Engineer: This site on the Lachnospiraceae HTH-type transcriptional regulator gltR mixes oily side chains, strand backbone and acidic groups. How does a 70-residue minibinder satisfy all of them?

Target: MDKNLLKYLAFVKTVDTGSFTKAADSLNYAQSSISKMIADLEKEWGISLLQRNKKGVCLTSSGKQIQPYVRKIVSDFEEIQQKVNEINGIQSGTVRIGTFSSVAINWLSDVFARFQKDYPGIDYEMLLGDYEEVEKWIDEGRVDCGFLRLPAGGPLM

Starting binder: MKIISKFELLKLVAELLIEMEIEKMKKNGIDYDGIRLVFSKKYKSPDSGEEGYEEMEKYLNEKIEELKKR

Co-folded model of the target and the binder:
């Protein structure tokens, strides 16, 4: 089993939040620990994964190429934990949905509240963006599914 | 309280969201032509047990088309 799984989690969470500090808070680590985990991964792979810009921390060109593969590993690990919890009678996990419709945000809150009542161990995330952003999130695996506007038989595979 | 798989949960959530999104767009006169629900590529890879997800995506998009016509 790859000993770097925690470093993969740190990388993915930092990409998702755009901030080492927010990733550290989410994972219950010190910011310096998250930063070091990612630096160790970069050293091991011999590539730069992240860079700073005015909006915060973002992917490098190499980071963009690697991210989908790392995210798949993290996702599969989360599914193991969800399955173990299921066997033990514990509901857990996160449903992540991308949409371009700002009008739907309040109704999606009502939908999630209804499902949270029936499945209280499930977390729900809604990401709002234009449909180019939603398409990117689908390609990256940042969301489980999303709403897109496509021509009939569109190119998104 | 019943335990639900990720696959079945995604199906139930997506079905309800489709119904609410399309019906609201119709009610408000919002253009809904070309709207599709698309699953992440991770669910379409051989490693994800992709069996069922392509069928579910097809079913959900057929439901979208049905709702557009009502």
């Amino acid at each position: 089993m790859d000993k770097n799984l925690l470093k993969y989690l740190a990388f993915v969470k930092t990409v998702d939040t755009g901030s080492f500090t927010k990733a550290a808070d989410s994972l219950n680590y010190a910011q310096s620990s998250i930063s070091k985990m990612i630096a160790d991964l970069e050293k091991e792979w011999g590539i730069s994964l992240l860079q700073r810009n005015k909006k915060g921390v973002c992917l490098t060109s190499s980071g963009k190429q690697i991210q989908p593969y790392v995210r798949k590993i993290v996702s599969d690990f989360e599914e193991i934990q969800q399955k173990v919890n299921e066997i033990n009678g514990i509901q857990s996990g996160t449903v992540r949905i991308g949409t371009f419709s700002s009008v739907a945000i309040n109704w999606l809150s009502d939908v999630f509240a209804r499902f949270q009542k029936d499945y209280p161990g499930i977390d729900y995330e809604m990401l709002l963006g234009d449909y180019e952003e939603v398409e990117k999130w689908i390609d990256e695996g940042r969301v489980d599914c999303g709403f897109l506007r496509l021509p009939a038989g569109g190119p998104l595979m | 309280m019943k335990i639900i798989s990720k696959f079945e949960l995604l199906k139930l959530v997506a079905e309800l969201l489709i119904e609410m999104e399309i019906e609201k767009m119709k009610k408000n006169g919002i253009d809904y032509d070309g709207i599709r629900l698309v699953f992440s590529k991770k669910y379409k890879s051989p490693d994800s047990g992709e069996e069922g997800y392509e069928e579910m995506e097809k079913y959900l998009n057929e439901k979208i088309e049905e709702l557009k016509k009502r």

Analyst: Every structure and outcome here is a prediction, with no measured affinity behind it. Each trial alters the baseline, the best binder so far.

Engineer: The first trial is K6E+E21P+K41Y. Binder K6 bonds to target T94's backbone and pairs with D144, E21 grazes the target, and K41 pairs with target D139. Harmful or helpful?

Analyst: Harmful, by prediction. E6 sits near target E79 and D144, suggesting repulsion, and Y41 finds no steady partner. P21 touches target W107 but may strain the binder's helix.

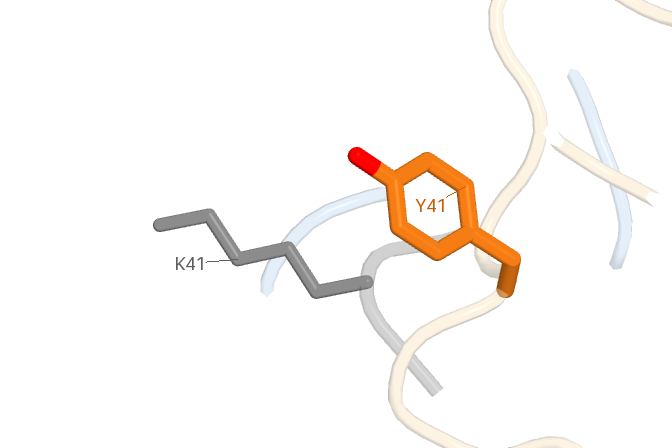
K41Y, with the old binder overlaid on the new pose: old side chain gray, new orange, and no target residue (otherwise blue) near enough to draw. Each close-up shows one of several predicted models, with close polar atoms joined by dashes; a bond that most other predictions lack is treated as absent in the text.

Engineer: Next is K24E+V38A. Helix residue K24 touches target W107; strand residue V38 touches target I138, L148 and L156. Gain, loss or neutral?

Analyst: A predicted gain, and both carry forward. E24 adds target V103, while A38 keeps L148 and its backbone bond to target G146. A smaller side chain may let the strand settle, though neither substitution is isolated.

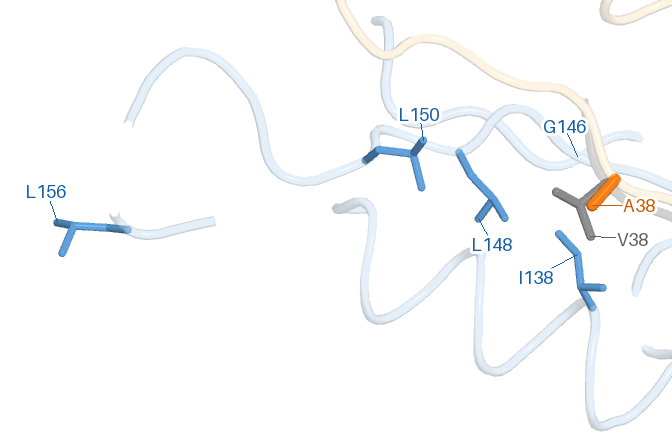
V38A beside target I138, G146 and L148.

Engineer: Does K6R+R36E+F39Y make the binder less effective? K6 holds target T94 and D144; on the strand, R36 touches target L148 and L150, and F39 touches C145.

Analyst: No, about equally effective in the model, so the baseline stays. Those contacts persist, and R6 adds target Q82. Position 36 bonds through its backbone, which may be why it tolerates charge reversal.

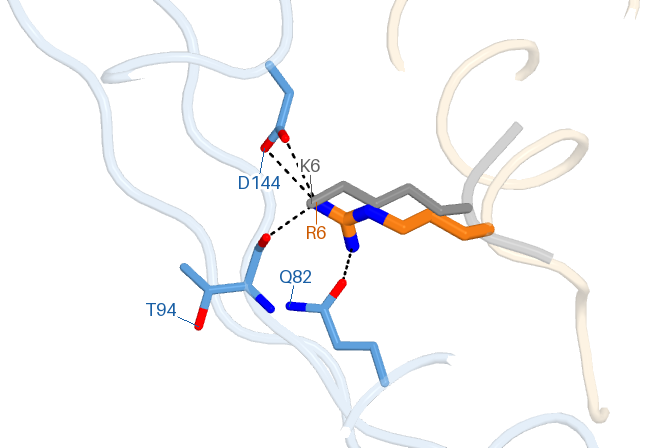
K6R beside target Q82, T94 and D144.

Engineer: What happens with V13R+L17S? In the helix, V13 rests on target I97 and F115, and L17 on I97, L108 and F147.

Analyst: Predicted binding falls sharply. R13 bonds to target Y124 but lies against F112 and F115, while S17 keeps only F147. Burying a charge while removing hydrocarbon probably spoils this oily patch.

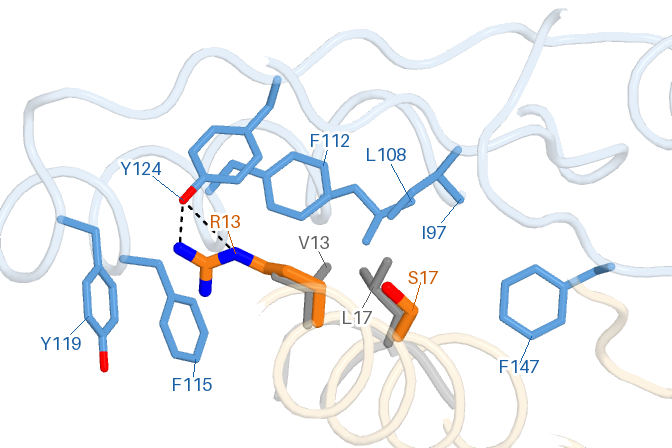
V13R+L17S among target I97, F115, Y124 and F147.

Engineer: Take I4L+L37F+K42L. Loop residue I4 contacts target Q91 and Y119, strand residue L37 touches F147, and loop residue K42 bonds to S75 and E79. The expected effect?

Analyst: Enhanced binding is expected, and all three join the baseline. L4 keeps the same partners, F37 spans target C145, G146 and F147, and L42 moves to target K72 and G141. Broader packing plausibly outweighs the lost salt bridge.

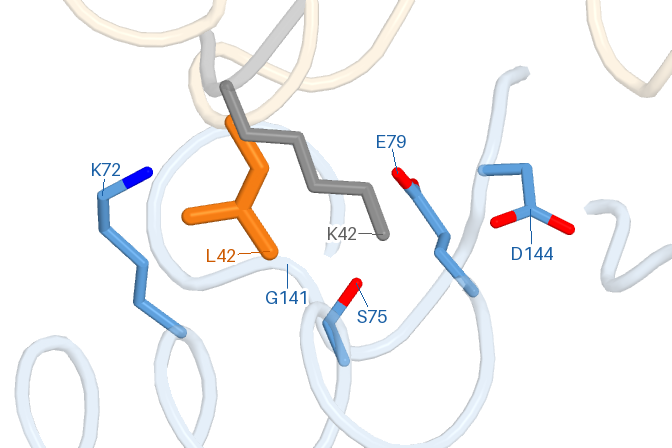
K42L near target K72, S75, E79 and G141.

Engineer: Is L17F+I18L+A38N harmful or helpful? L17 touches target I97, W107, L108 and F147; I18 touches F147, and A38 touches I138 and L148.

Analyst: Predicted to be harmful. F17 trades target I97 and W107 for T99 and A104, while L18 and N38 keep their partners. A polar amide may suit those oily neighbours poorly, but the cause is unresolved.

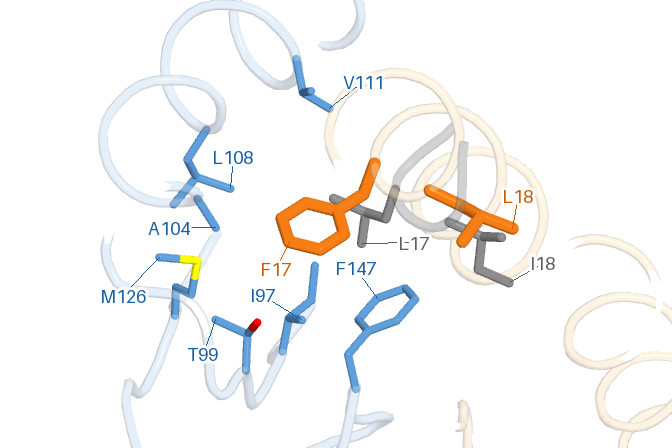
L17F+I18L near target I97, A104 and F147.

Engineer: Now F37Y+F39I. F37 covers target C145 through F147, and F39 touches C145. Gain, loss or neutral?

Analyst: A computed loss. Y37 keeps its partners, but I39 hardly reaches the target, and binder K41 loses its backbone bond to target I138. Either looser packing or the added hydroxyl could be responsible.

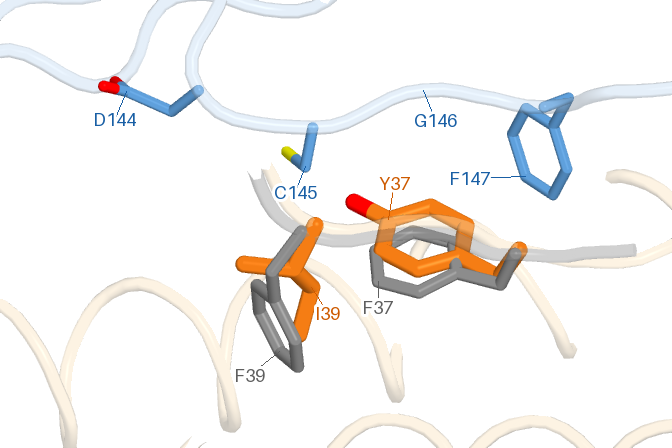
F37Y+F39I along target D144 to F147.

Engineer: Does L4D+L16I make it less effective? L4 bonds through its backbone to target Q91 and touches Y119; L16 touches target V111 and F115.

Analyst: Yes, by prediction. D4 loses both partners, I16 keeps only F115, and binder I3 leaves target E86, G89 and I90. Replacing leucine with a short acid probably unseats the loop.

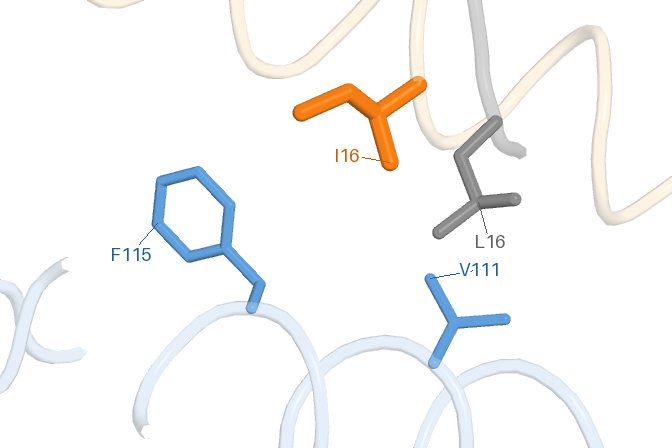
L16I beside target V111 and F115.

Engineer: What happens with I3T+I35F+F37I? I3 touches target E86 and G89 through Q91, I35 touches F100 and R149, and F37 covers C145 through F147.

Analyst: Predicted binding stays put, as does the baseline. T3 keeps target I90 and Q91, F35 contacts F100 and F147, and I37 drops G146. New packing by binder Y32 on target F100 and R149 may compensate.

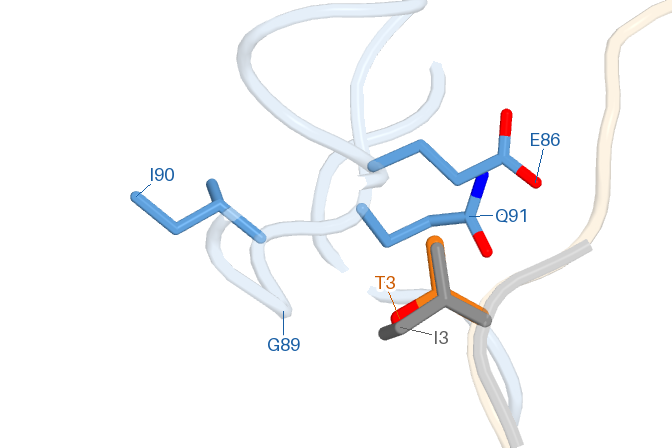
I3T near target E86, G89, I90 and Q91.

Engineer: What is expected of L4A+E21Q+Y43F? L4 holds target Q91 and Y119, E21 bonds to S101 and touches W107 and F147, and loop residue Y43 bonds to D144.

Analyst: Diminished binding is expected. A4 loses both partners, Q21 keeps only target F147, and F43 lacks the hydroxyl for bonding to D144. Binder I3 again sheds contacts, suggesting that the loop needs bulk at position 4.

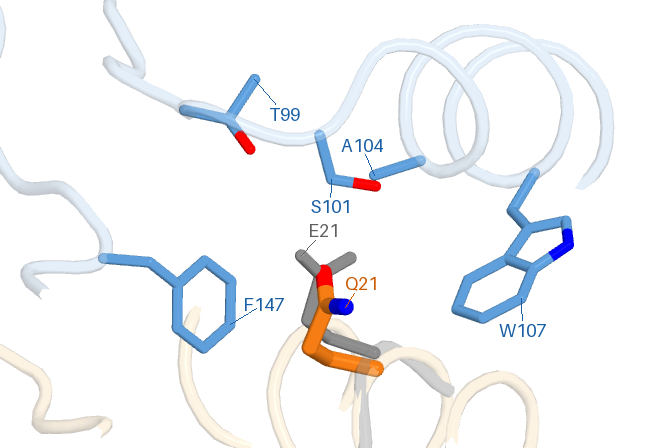
E21Q near target S101, W107 and F147.

Engineer: Consider K2N+S5Q+S40M, all in loops. K2 and S5 only graze the target; S40 bonds to the backbones of target I138 and D144. Harmful or helpful?

Analyst: Very harmful in the model. N2 and Q5 remain marginal, M40 loses the I138 bond while touching target G141, and binder I3 leaves target E86 and I90. These changes don't fully explain so large a drop.

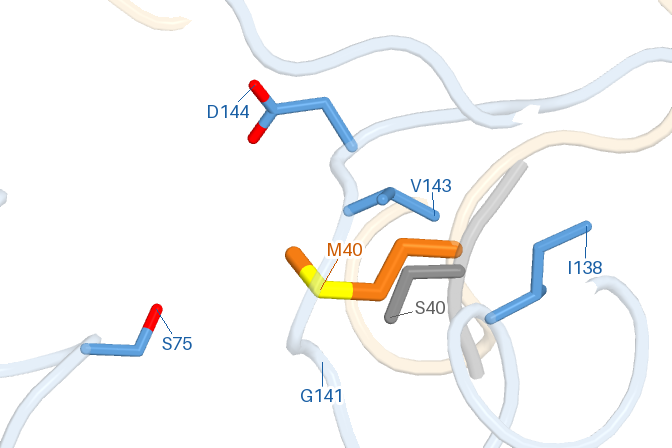
S40M beside target I138, G141 and D144.

Engineer: Label L17F+E21F+F37I as gain, loss or neutral. All three old residues touch target F147; L17's partners also include I97, E21's S101, and F37's G146.

Analyst: Neutral by prediction, so none is kept. Those last three contacts go, but F17 and F21 both lie against target A104 and W107. Aromatic packing may offset the losses.

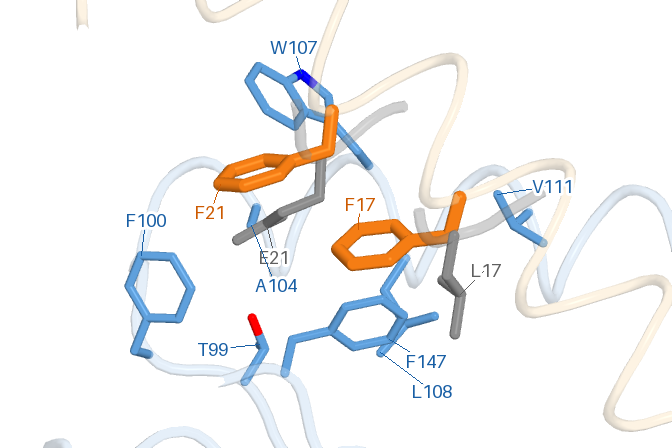
L17F+E21F among target F100, A104, W107 and F147.

Engineer: Does M20F+E21Q+S40Q make it less effective? Helix residue M20 touches target W107 and V111, E21 bonds to S101, and S40 to I138 and D144.

Analyst: No, it is modelled as about equal, and the baseline stands. F20 keeps both partners, and Q21 touches only target F147. Q40 trades the I138 bond for packing, so that bond appears dispensable.

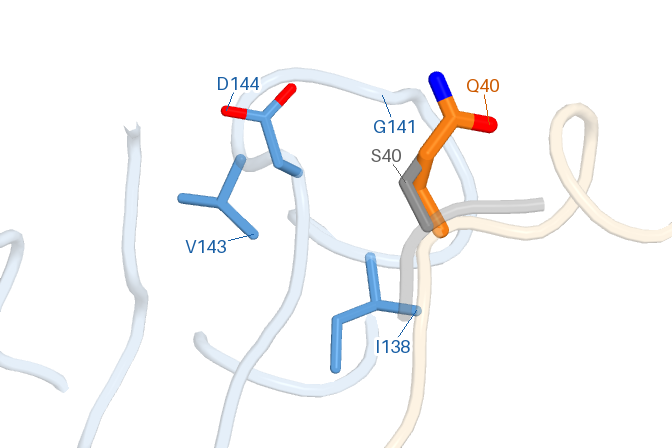
S40Q beside target I138, G141 and D144.

Engineer: What happens with E21Y+E24F? Both glutamates touch target W107, and E21 also contacts S101 and F147.

Analyst: Computed binding stays about level, and neither is kept. Y21 bonds to target T99 and packs more widely, while F24 adds target V103 and A104. The contacts don't explain why this earns nothing.

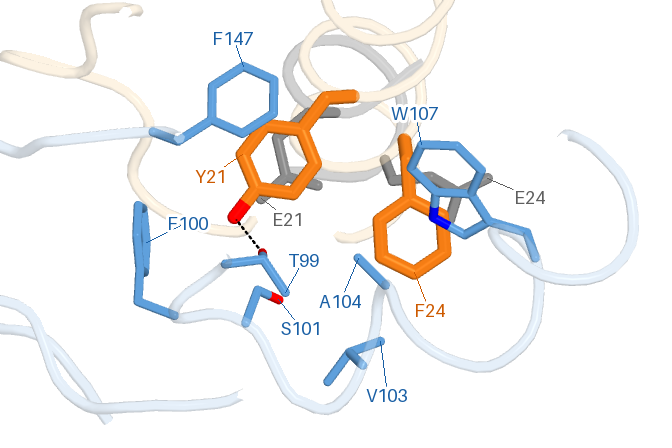
E21Y+E24F near target T99, V103, A104 and W107.

Engineer: And the expected effect of L16A+M20K+E21L? L16 touches target V111 and F115, M20 touches W107 and V111, and E21 contacts S101, W107 and F147.

Analyst: Enhanced binding is expected, and all three carry forward. A16 keeps target F115, K20 keeps both partners, and L21 lies against W107 and F147. Binder L17 trades target W107 for V111 and F112. The helix may seat better as a whole, since removing the charge at 21 brings no gain in other combinations.

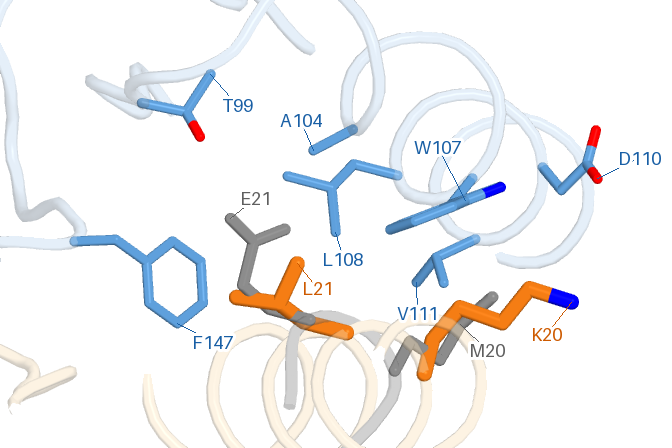
M20K+E21L near target W107, D110, V111 and F147.

Engineer: Is K6R+L21F+F37P harmful or helpful? K6 contacts target Q82, T94 and D144, L21 touches W107 and F147, and F37 covers C145 through F147.

Analyst: Predicted to be harmful. R6 keeps its partners but nears the positive target R96, F21 adds target A104 and L108, and P37 retains only F147. R6 and F21 each appear in neutral variants, so proline distorting the strand is the likeliest cause.

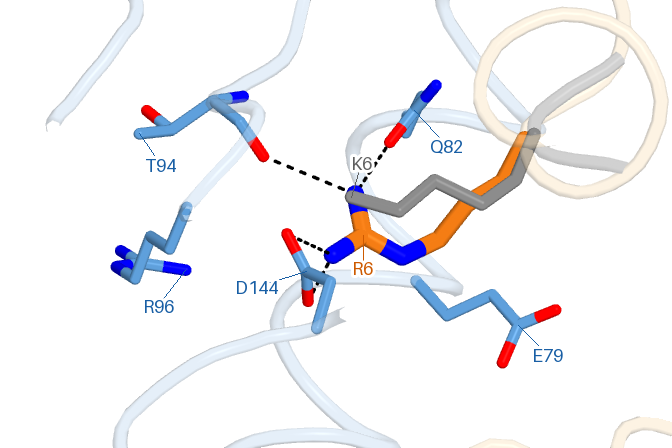
K6R among target Q82, T94, R96 and D144.

Engineer: Which design comes out best?

Analyst: The one carrying I4L+L16A+M20K+E21L+K24E+L37F+V38A+K42L, which is predicted to be far better than the start and has a confidently modelled interface: MKILSKFELLKLVAEALIEKLIEEMKKNGIDYDGIRFAFSKLYKSPDSGEEGYEEMEKYLNEKIEELKKR

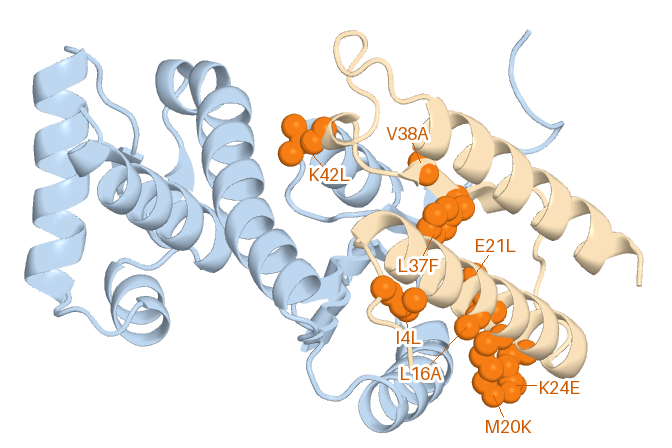
The final complex, with the target pale blue, the binder pale orange and substituted side chains as orange spheres.

Engineer: So what does this target want?

Analyst: Substitutions come in groups, so individual preferences are inferred. The predictions favor a helix presenting hydrophobic V13, L17 and L21 to the target patch around W107, F115 and F147. They favor a strand whose backbone pairs with target G146 and L148, with phenylalanine at binder positions 37 and 39 and alanine between them; isoleucine seems tolerable at 37. At the edges, they favor a bulky aliphatic residue at 4 against target Y119, leucine at 42, and a positive residue at 6 facing target D144. They disfavor charged or polar residues at 13 and 17, an acid at 6, short side chains at 4, and proline in the helix or strand. Methionine at 40 is also suspect.